# Fitting a minibinder to a PqqD family protein

How does a small protein grip a surface that is both oily and charged? This site on a PqqD family protein from Acidobacteriota sets tryptophan, leucine and methionine among lysines and arginines. A binder has to cover nonpolar side chains without cutting their charged neighbours off from water or a partner.

Target sequence: MNSFPDEAFLAVVPFQALSSEPGEDGTVVLIRPKILSKRWTWLLRMMKKPNYRVKLDARGTAVWQACDGVRTVAEVAQVVAEAFPGEPDAIHRTALFIRELARGQFINLFHRPDPLS

Starting 70-residue minibinder: SEEEELEEAAGRRVVDRLRKEAEAAAGGSSDEALSIEDMIEILKVLEDFSRETRLKVYEIFREILERRQQ

Modelled complex:
């Protein structure tokens, strides 16, 4: 196994940062304001269509719904693998999708804090 | 059309406000400066506005960047 750079990412905790709406067939549509900077949010008021709408498929919906701010990337991937058994490279595909969600600012990434107990 | 007039009016308001923000930032600290990333993001969302509006915004950003090169 030579995927060790991904090992650090597997311990990161993804958390939904944006809203979603129900889509068709049990999927979700992610709602992303076109401007996220608080300084520039006034631009959104000048726009006719201030949001991007991103339709997720069933697998993407499962990833999104598992990004609860408690599960690590590894734990999200496990939940999704159980929901979609037999798919190849499930952990890598889920980790890649989570990276894409973070790049688009749909989620925030956190490190799991030290337990106080 | 009415829709085109509303879009151009919104574009003029955007340009006017960005000029005010640029003037305010010129007197502020570096923390208040418009970042390159902000400029790129703003230009991407202004793709829904007229070419003339986009060019005026580009001009404002170019002027800001030229002042930083002093």
């Amino acid at each position: 196994m030579n995927s060790f750079p991904d090992e650090a990412f597997l311990a990161v905790v993804p958390f939904q940062a944006l809203s979603s709406e129900p889509g068709e067939d049990g999927t979700v549509v992610l709602i992303r304001p076109k401007i996220l900077s608080k300084r520039w949010t006034w631009l959104l008021r000048m726009m006719k269509k201030p949001n991007y709408r991103v339709k997720l498929d069933a697998r993407g919906t499962a990833v999104w719904q598992a990004c609860d701010g408690v599960r690590t990337v590894a734990e999200v991937a496990q939940v999704v693998a159980e929901a979609f058994p037999g798919e190849p490279d499930a952990i890598h595909r889920t980790a890649l999708f989570i990276r894409e969600l973070a790049r688009g600012q749909f989620i925030n990434l956190f490190h799991r804090p030290d337990p106080l107990s | 059309s009415e829709e085109e007039e509303l879009e151009e009016a919104a574009g003029r308001r955007v340009v006017d406000r960005l000029r005010k923000e640029a003037e305010a930032a010129a007197g502020g600290s570096s923390d208040e400066a418009l970042s390159i990333e902000d400029m790129i993001e703003i230009l991407k969302v202004l793709e829904d506005f007229s070419r003339e509006t986009r060019l005026k915004v580009y001009e404002i950003f170019r002027e800001i960047l030229e002042r930083r090169q002093q």

All structures and binding effects here are computed, and however plausible, none has been measured. Each candidate makes its replacements in the best design so far and is compared with it.

## 1. R17G and E32K

Is the candidate with R17G and E32K likely to gain or lose affinity? It is likely to gain, and both replacements are kept.

In the binder's first helix, Arg17 rests against target Trp42, which Gly17 hardly reaches. Binder Val14 also leaves that tryptophan, while binder Ala10 meets target Met46. In the binder's loop, position 32 keeps its backbone hydrogen bond to target Arg39 despite the charge reversal. These contacts offer no clear reason for the gain.

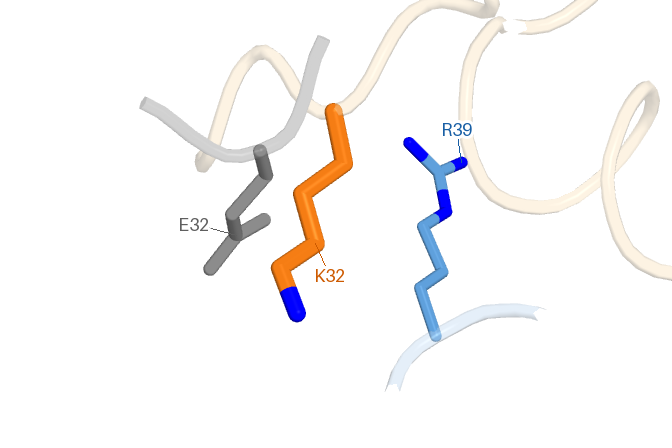
E32K beside target Arg39, with the old side chain gray, the new one orange and the target blue. Only one of the repeated predictions is pictured each time, with dashes for its possible hydrogen bonds; the description keeps to bonds found in a majority of the models.

## 2. L18M and D48N

Gain, loss or no change from L18M and D48N? A large predicted loss.

Binder Leu18, in the first helix, lies against target Trp40 and Trp42. The binder's loop residue Asp48 touches target Met47 and hydrogen-bonds to the backbone of target Lys49. The candidate cannot be placed reliably, so its contacts are unknown. Either a more flexible side chain or a missing negative charge could be responsible.

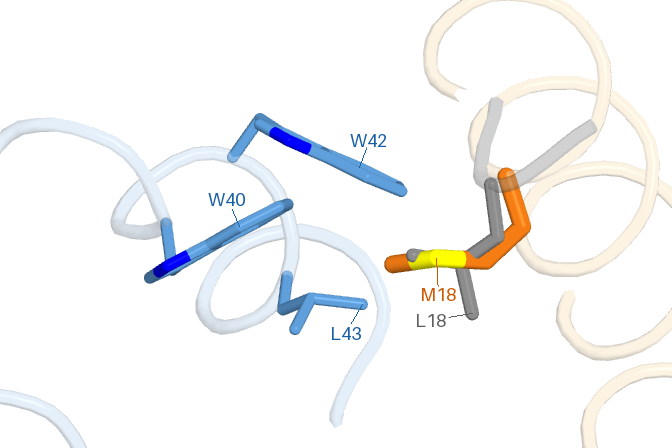
L18M with target Trp40, Trp42 and Leu43.

## 3. E21P and A33V

How do E21P and A33V affect binding strength? It is predicted to decrease.

Binder Pro21 still touches target Trp40 but cannot make glutamate's salt bridge to target Arg39. Proline also lacks a backbone amide hydrogen and may strain this part of the first helix. New contacts, including a backbone hydrogen bond from the binder's loop residue Val33 to target Arg39, apparently fail to compensate.

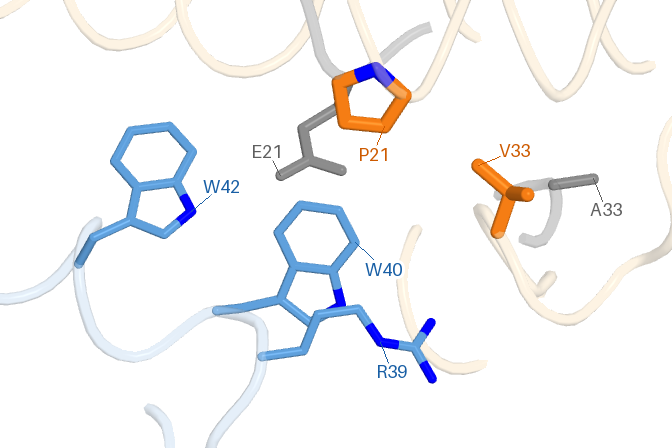
E21P and A33V with target Arg39, Trp40 and Trp42.

## 4. V14I and V45A

Is binding lost with V14I and V45A? No, a gain is predicted, and both carry forward.

Binder Ile14 covers target Leu43 and Met46, as valine does. In the second helix, Ala45 keeps target Ile35 and Met47 and adds Lys34. Binder Glu41 gains a salt bridge to target Arg32 and a hydrogen bond to the backbone of target Leu36, although links to target Arg39 drop away. The smaller alanine may let its helix settle closer.

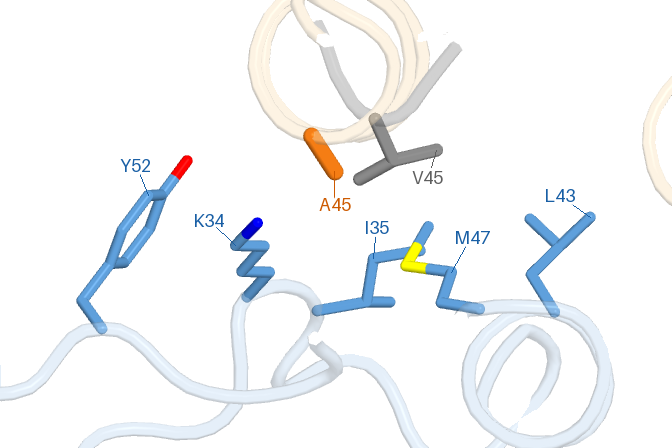
V45A among target Lys34, Ile35 and Met47.

## 5. E41W and K44F

Is affinity likely to rise or fall with E41W and K44F? Probably neither, so the best design so far stays.

In the binder's second helix, Trp41 gives up glutamate's salt bridge and backbone bond, instead lying against target Arg32 and Gly104 and hydrogen-bonding to target Gln105. Binder position 44 trades packing against target Tyr52 for a backbone hydrogen bond to it. The new interactions seem to balance those surrendered.

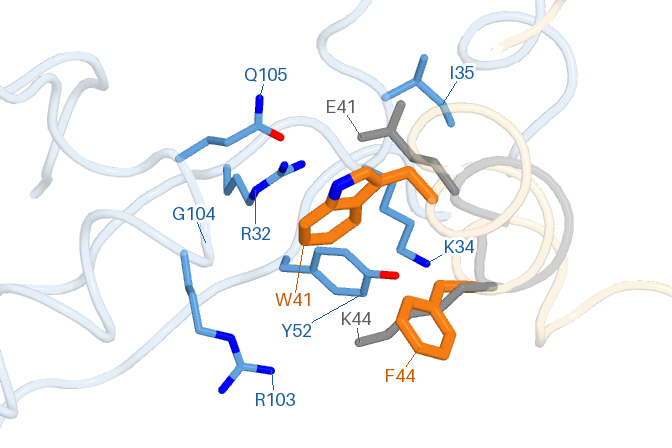
E41W and K44F with target Arg32, Tyr52, Gly104 and Gln105.

## 6. L18Y, A33V and L46R

Gain, loss or no change from L18Y, A33V and L46R? A steep loss in predicted binding.

Beforehand, binder Leu18 contacts target Trp40, binder Ala33 makes a backbone hydrogen bond to target Arg39, and binder Leu46 grazes target Met47. No dependable complex emerges afterwards. Tyrosine may crowd the tryptophan, or arginine may bring charge into a nonpolar part of the second helix.

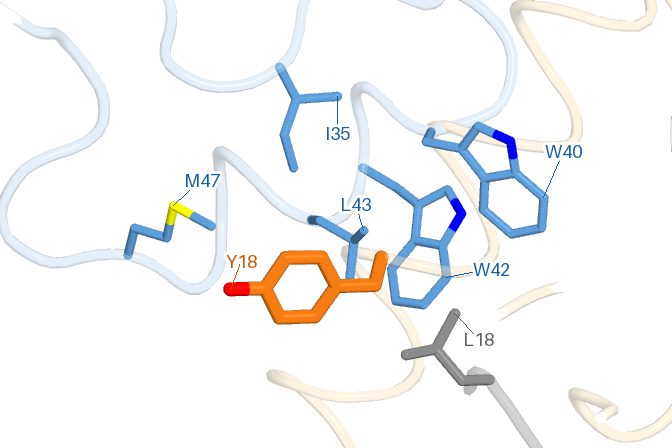
L18Y laid onto the earlier design's pose, with target Trp40, Trp42 and Leu43.

## 7. A10D and L18Y

What do A10D and L18Y do to binding strength? It is predicted to fall sharply.

Binder Ala10 only brushes target Met46, while binder Leu18 sits against target Trp40. Again the candidate has no trustworthy placement. Suspicion of tyrosine grows, but aspartate beside an oily methionine could also be costly.

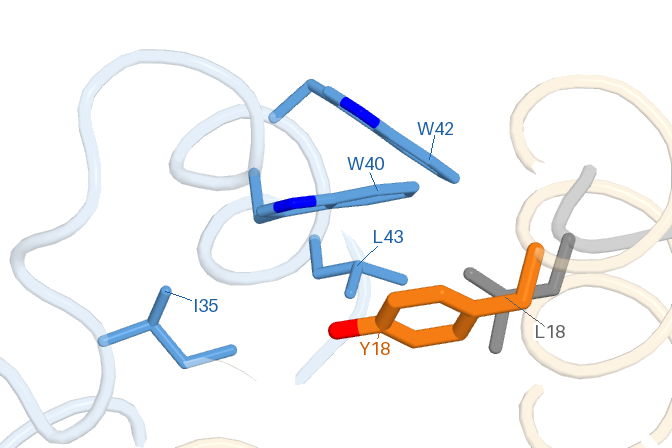
L18Y with target Ile35, Trp40, Trp42 and Leu43.

## 8. L6E, L34I and D48E

Is binding lost with L6E, L34I and D48E? No, it is expected to improve, making this the best design so far.

Binder position 6 has no lasting target contact either way, and the loop's Ile34 preserves leucine's contact with target Trp40. Binder Glu48 retains the salt bridge to target Lys34 and adds a hydrogen bond to the backbone of target Lys48. Glutamate's extra reach is a plausible contributor, though it is not tested alone.

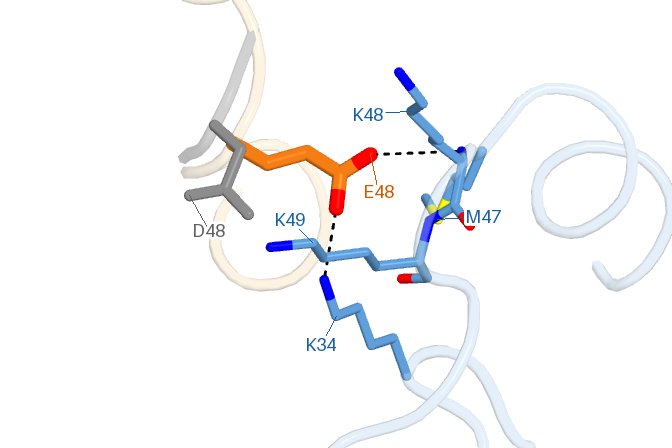
D48E with target Lys34, Met47, Lys48 and Lys49.

## 9. E21R and D38E

Is the candidate with E21R and D38E likely to gain or lose affinity? Affinity probably holds, and neither replacement is adopted.

Binder Arg21 keeps target Trp40 and reaches Trp42. In the second helix, Glu38 preserves aspartate's hydrogen bond to target Trp40, adding contact with target Ser37 and a salt bridge to target Arg39. Binder Arg13, however, leaves target Met46. Extra contacts need not make a better design.

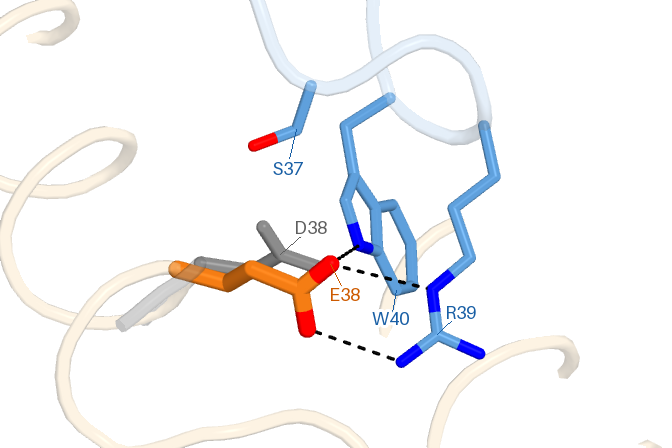
D38E beside target Ser37, Arg39 and Trp40.

## 10. E21I and E41D

Gain, loss or no change from E21I and E41D? A large computed loss.

Binder Ile21 maintains contact with target Trp40. Binder Asp41 merely skims target Lys34 and Ile35, losing glutamate's bonds to target Arg32 and the Leu36 backbone. The charge is unchanged, so the shorter reach looks costly, although the isoleucine may share responsibility.

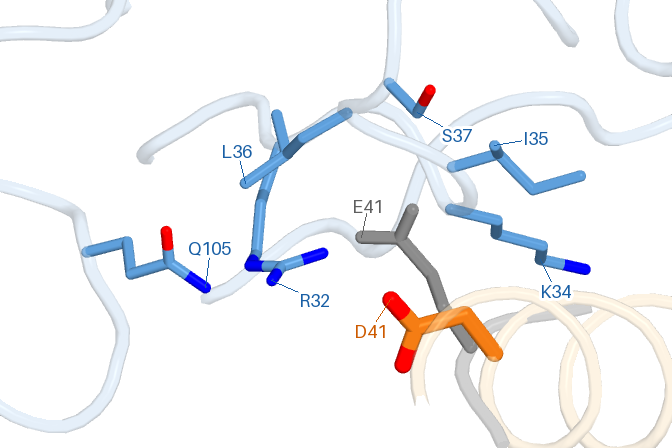
E41D with target Arg32, Lys34, Ile35 and Leu36.

## 11. L18F and A45L

How does binding strength respond to L18F and A45L? It is predicted to decrease.

Both larger side chains touch more: binder Phe18 adds target Leu43 to the tryptophans, and binder Leu45 adds target Met47 to Lys34 and Ile35. Yet binder Glu41 loses its bonds to target Arg32 and Leu36. Added bulk may hold the second helix away from those partners.

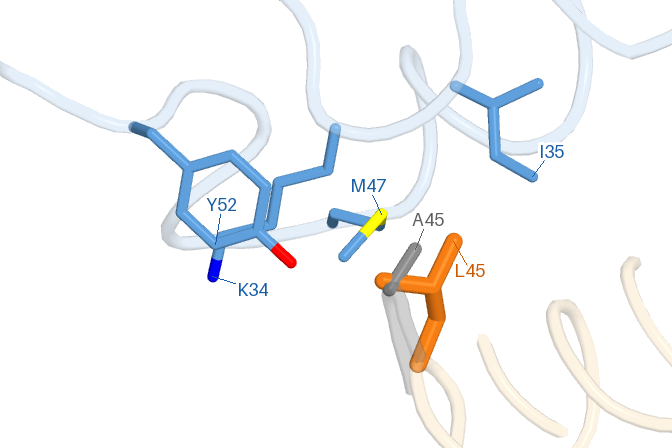
A45L among target Lys34, Ile35, Met47 and Tyr52.

## 12. K32R, E41R and I42V

Is binding lost with K32R, E41R and I42V? Yes, modelled binding declines.

Binder position 32 keeps its backbone bond to target Arg39, and Val42 in the second helix still meets target Trp40 and Leu43. Binder Arg41 loses glutamate's bonds and only grazes target Ile35 and Gln105. Placing a positive charge near target Arg32 probably turns attraction into repulsion.

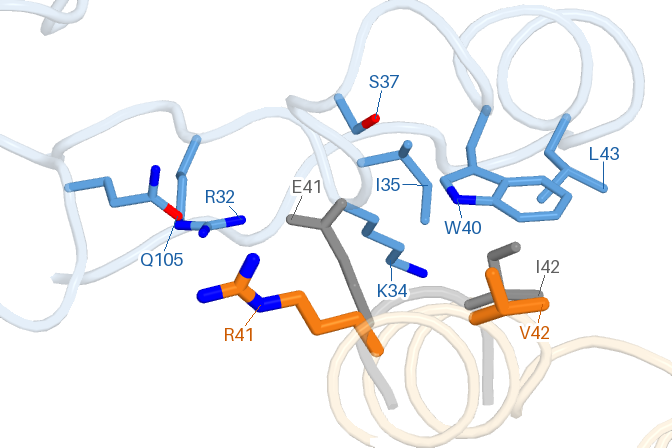
E41R and I42V with target Arg32, Ile35, Trp40, Leu43 and Gln105.

## 13. D31E and I34N

Is affinity likely to rise or fall with D31E and I34N? It is likely to fall a long way.

In the binder's loop, Asp31 brushes target Arg39 and Ile34 leans on target Trp40. Neither successor holds a target contact. The binder shifts, and its Ile14 leaves target Leu43 and Met46. Polar asparagine is presumably a poor cover for the tryptophan ring, which may unsettle the wider interface.

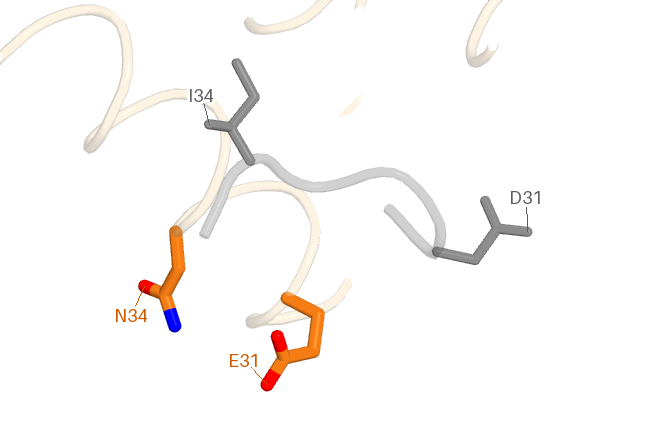
I34N and D31E, with the old binder laid onto the new pose and no target residue near enough to draw.

## 14. E3K and A45D

Gain, loss or no change from E3K and A45D? A severe predicted loss.

Binder Glu3, in the first helix, pairs with target Lys48, while binder Ala45 nestles against target Lys34 and Ile35. With no credible pose for the candidate, the cause is uncertain. Lysine could repel lysine, and aspartate could pay heavily for shedding water in a tight space.

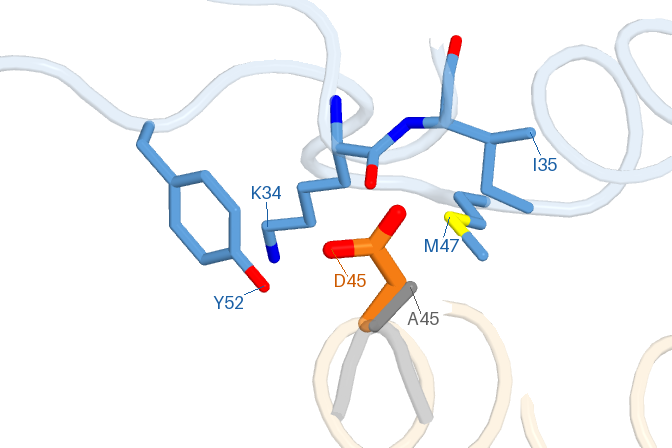
A45D laid onto the earlier design's pose, with target Lys34, Ile35, Met47 and Tyr52.

## 15. D38Q and A45Y

What is the impact of D38Q and A45Y on binding strength? It is expected to drop greatly.

Binder Gln38 touches target Trp40 but loses aspartate's hydrogen bond. Binder Tyr45 still meets target Lys34 and Ile35, while binder Glu41 parts from target Arg32, Ile35 and Leu36. As with leucine, bulk at position 45 seems to displace the glutamate one helical turn away.

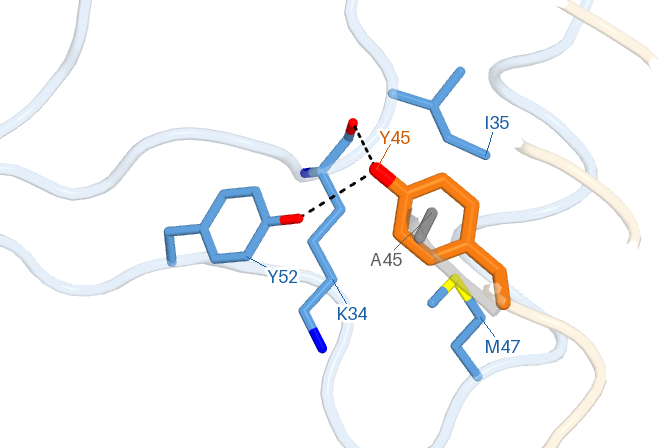
A45Y among target Lys34, Ile35, Met47 and Tyr52.

## 16. E41D and I42M

Is binding lost with E41D and I42M? Yes, it is predicted to weaken.

Binder Met42 retains isoleucine's partners, target Trp40 and Leu43. Binder Asp41 again misses target Arg32 and Leu36. Seeing those bonds vanish alongside a different second replacement strengthens the inference that aspartate is too short.

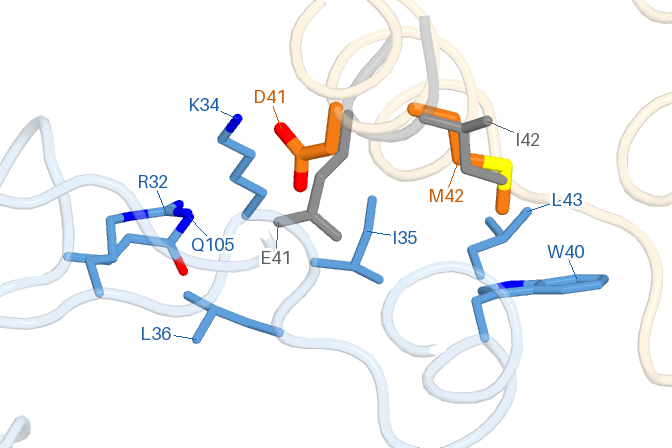
I42M and E41D with target Arg32, Ile35, Leu36, Trp40 and Leu43.

## 17. E7L and E47D

Is the candidate with E7L and E47D likely to gain or lose affinity? It is likely to gain, and both replacements stay.

Position 7 in the binder's first helix has no persistent target contact before or after. The loop's Asp47 forms a salt bridge to target Lys34 that glutamate lacks, and binder Glu48 now rests against target Lys48. Here the shorter acid may position its charge better.

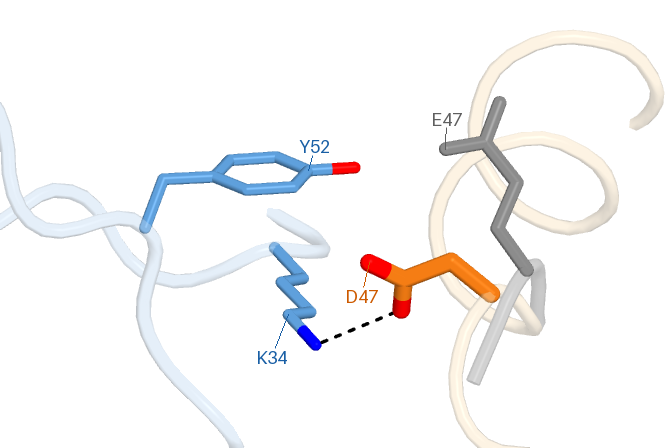
E47D beside target Lys34 and Tyr52.

## 18. A25P and D38S

Gain, loss or no change from A25P and D38S? Essentially no predicted change, and neither is kept.

Binder position 25, in the first helix, makes no regular target contact in either form. Binder Ser38 gives up aspartate's hydrogen bonds to target Ser37 and Trp40 and scarcely touches them, suggesting that those bonds are dispensable.

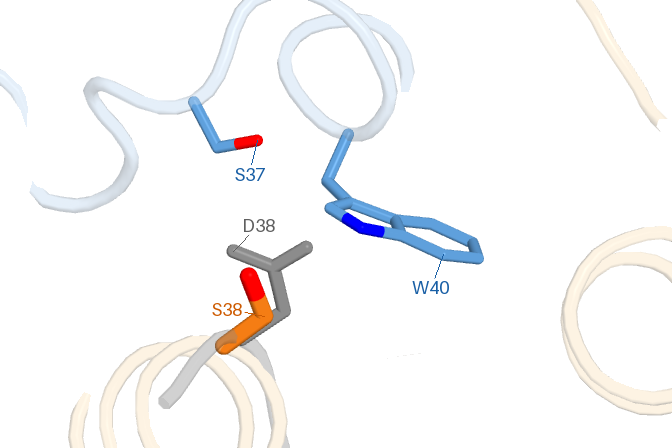
D38S beside target Ser37 and Trp40.

## What this target wants from a binder

Candidate 17 is the best overall, with far better predicted binding than the start. It carries L6E, E7L, V14I, R17G, E32K, L34I, V45A, E47D and D48E.

Final sequence: SEEEEELEAAGRRIVDGLRKEAEAAAGGSSDKAISIEDMIEILKALDEFSRETRLKVYEIFREILERRQQ

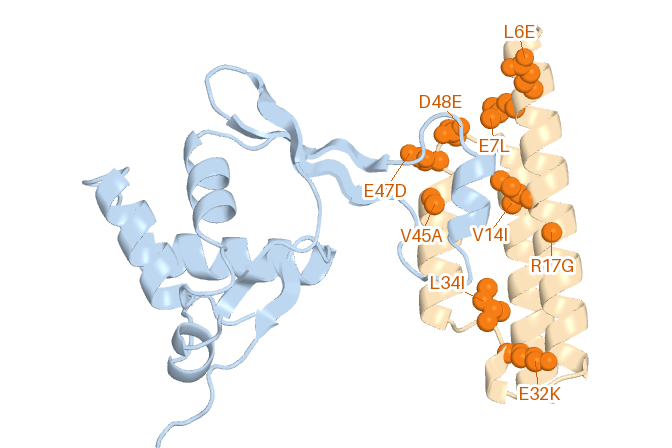
The final complex, with the target pale blue, the binder pale orange and side chains that differ from the start as orange spheres.

Because replacements come in groups, the preferences at single positions remain inferences. The predictions favor branched, nonpolar side chains over the oily patch: binder Leu18, Ile34 and Ile42 around target Trp40, and binder Ile14 against target Leu43 and Met46. They also favor a small, uncharged residue at binder position 45, beside target Lys34 and Ile35.

Around that patch, they favor acids of suitable length. Binder Glu41 reaches target Arg32 and the nearby backbone, while binder Asp47 and Glu48 pair with target Lys34. Tryptophan at binder position 41 is tolerated alongside K44F, and binder position 38 accommodates glutamate or serine in the combinations tried.

On the binder, the predictions argue against methionine or aromatic rings at 18, proline at 21, a polar residue at 34, aspartate or arginine at 41, and bulk or negative charge at 45.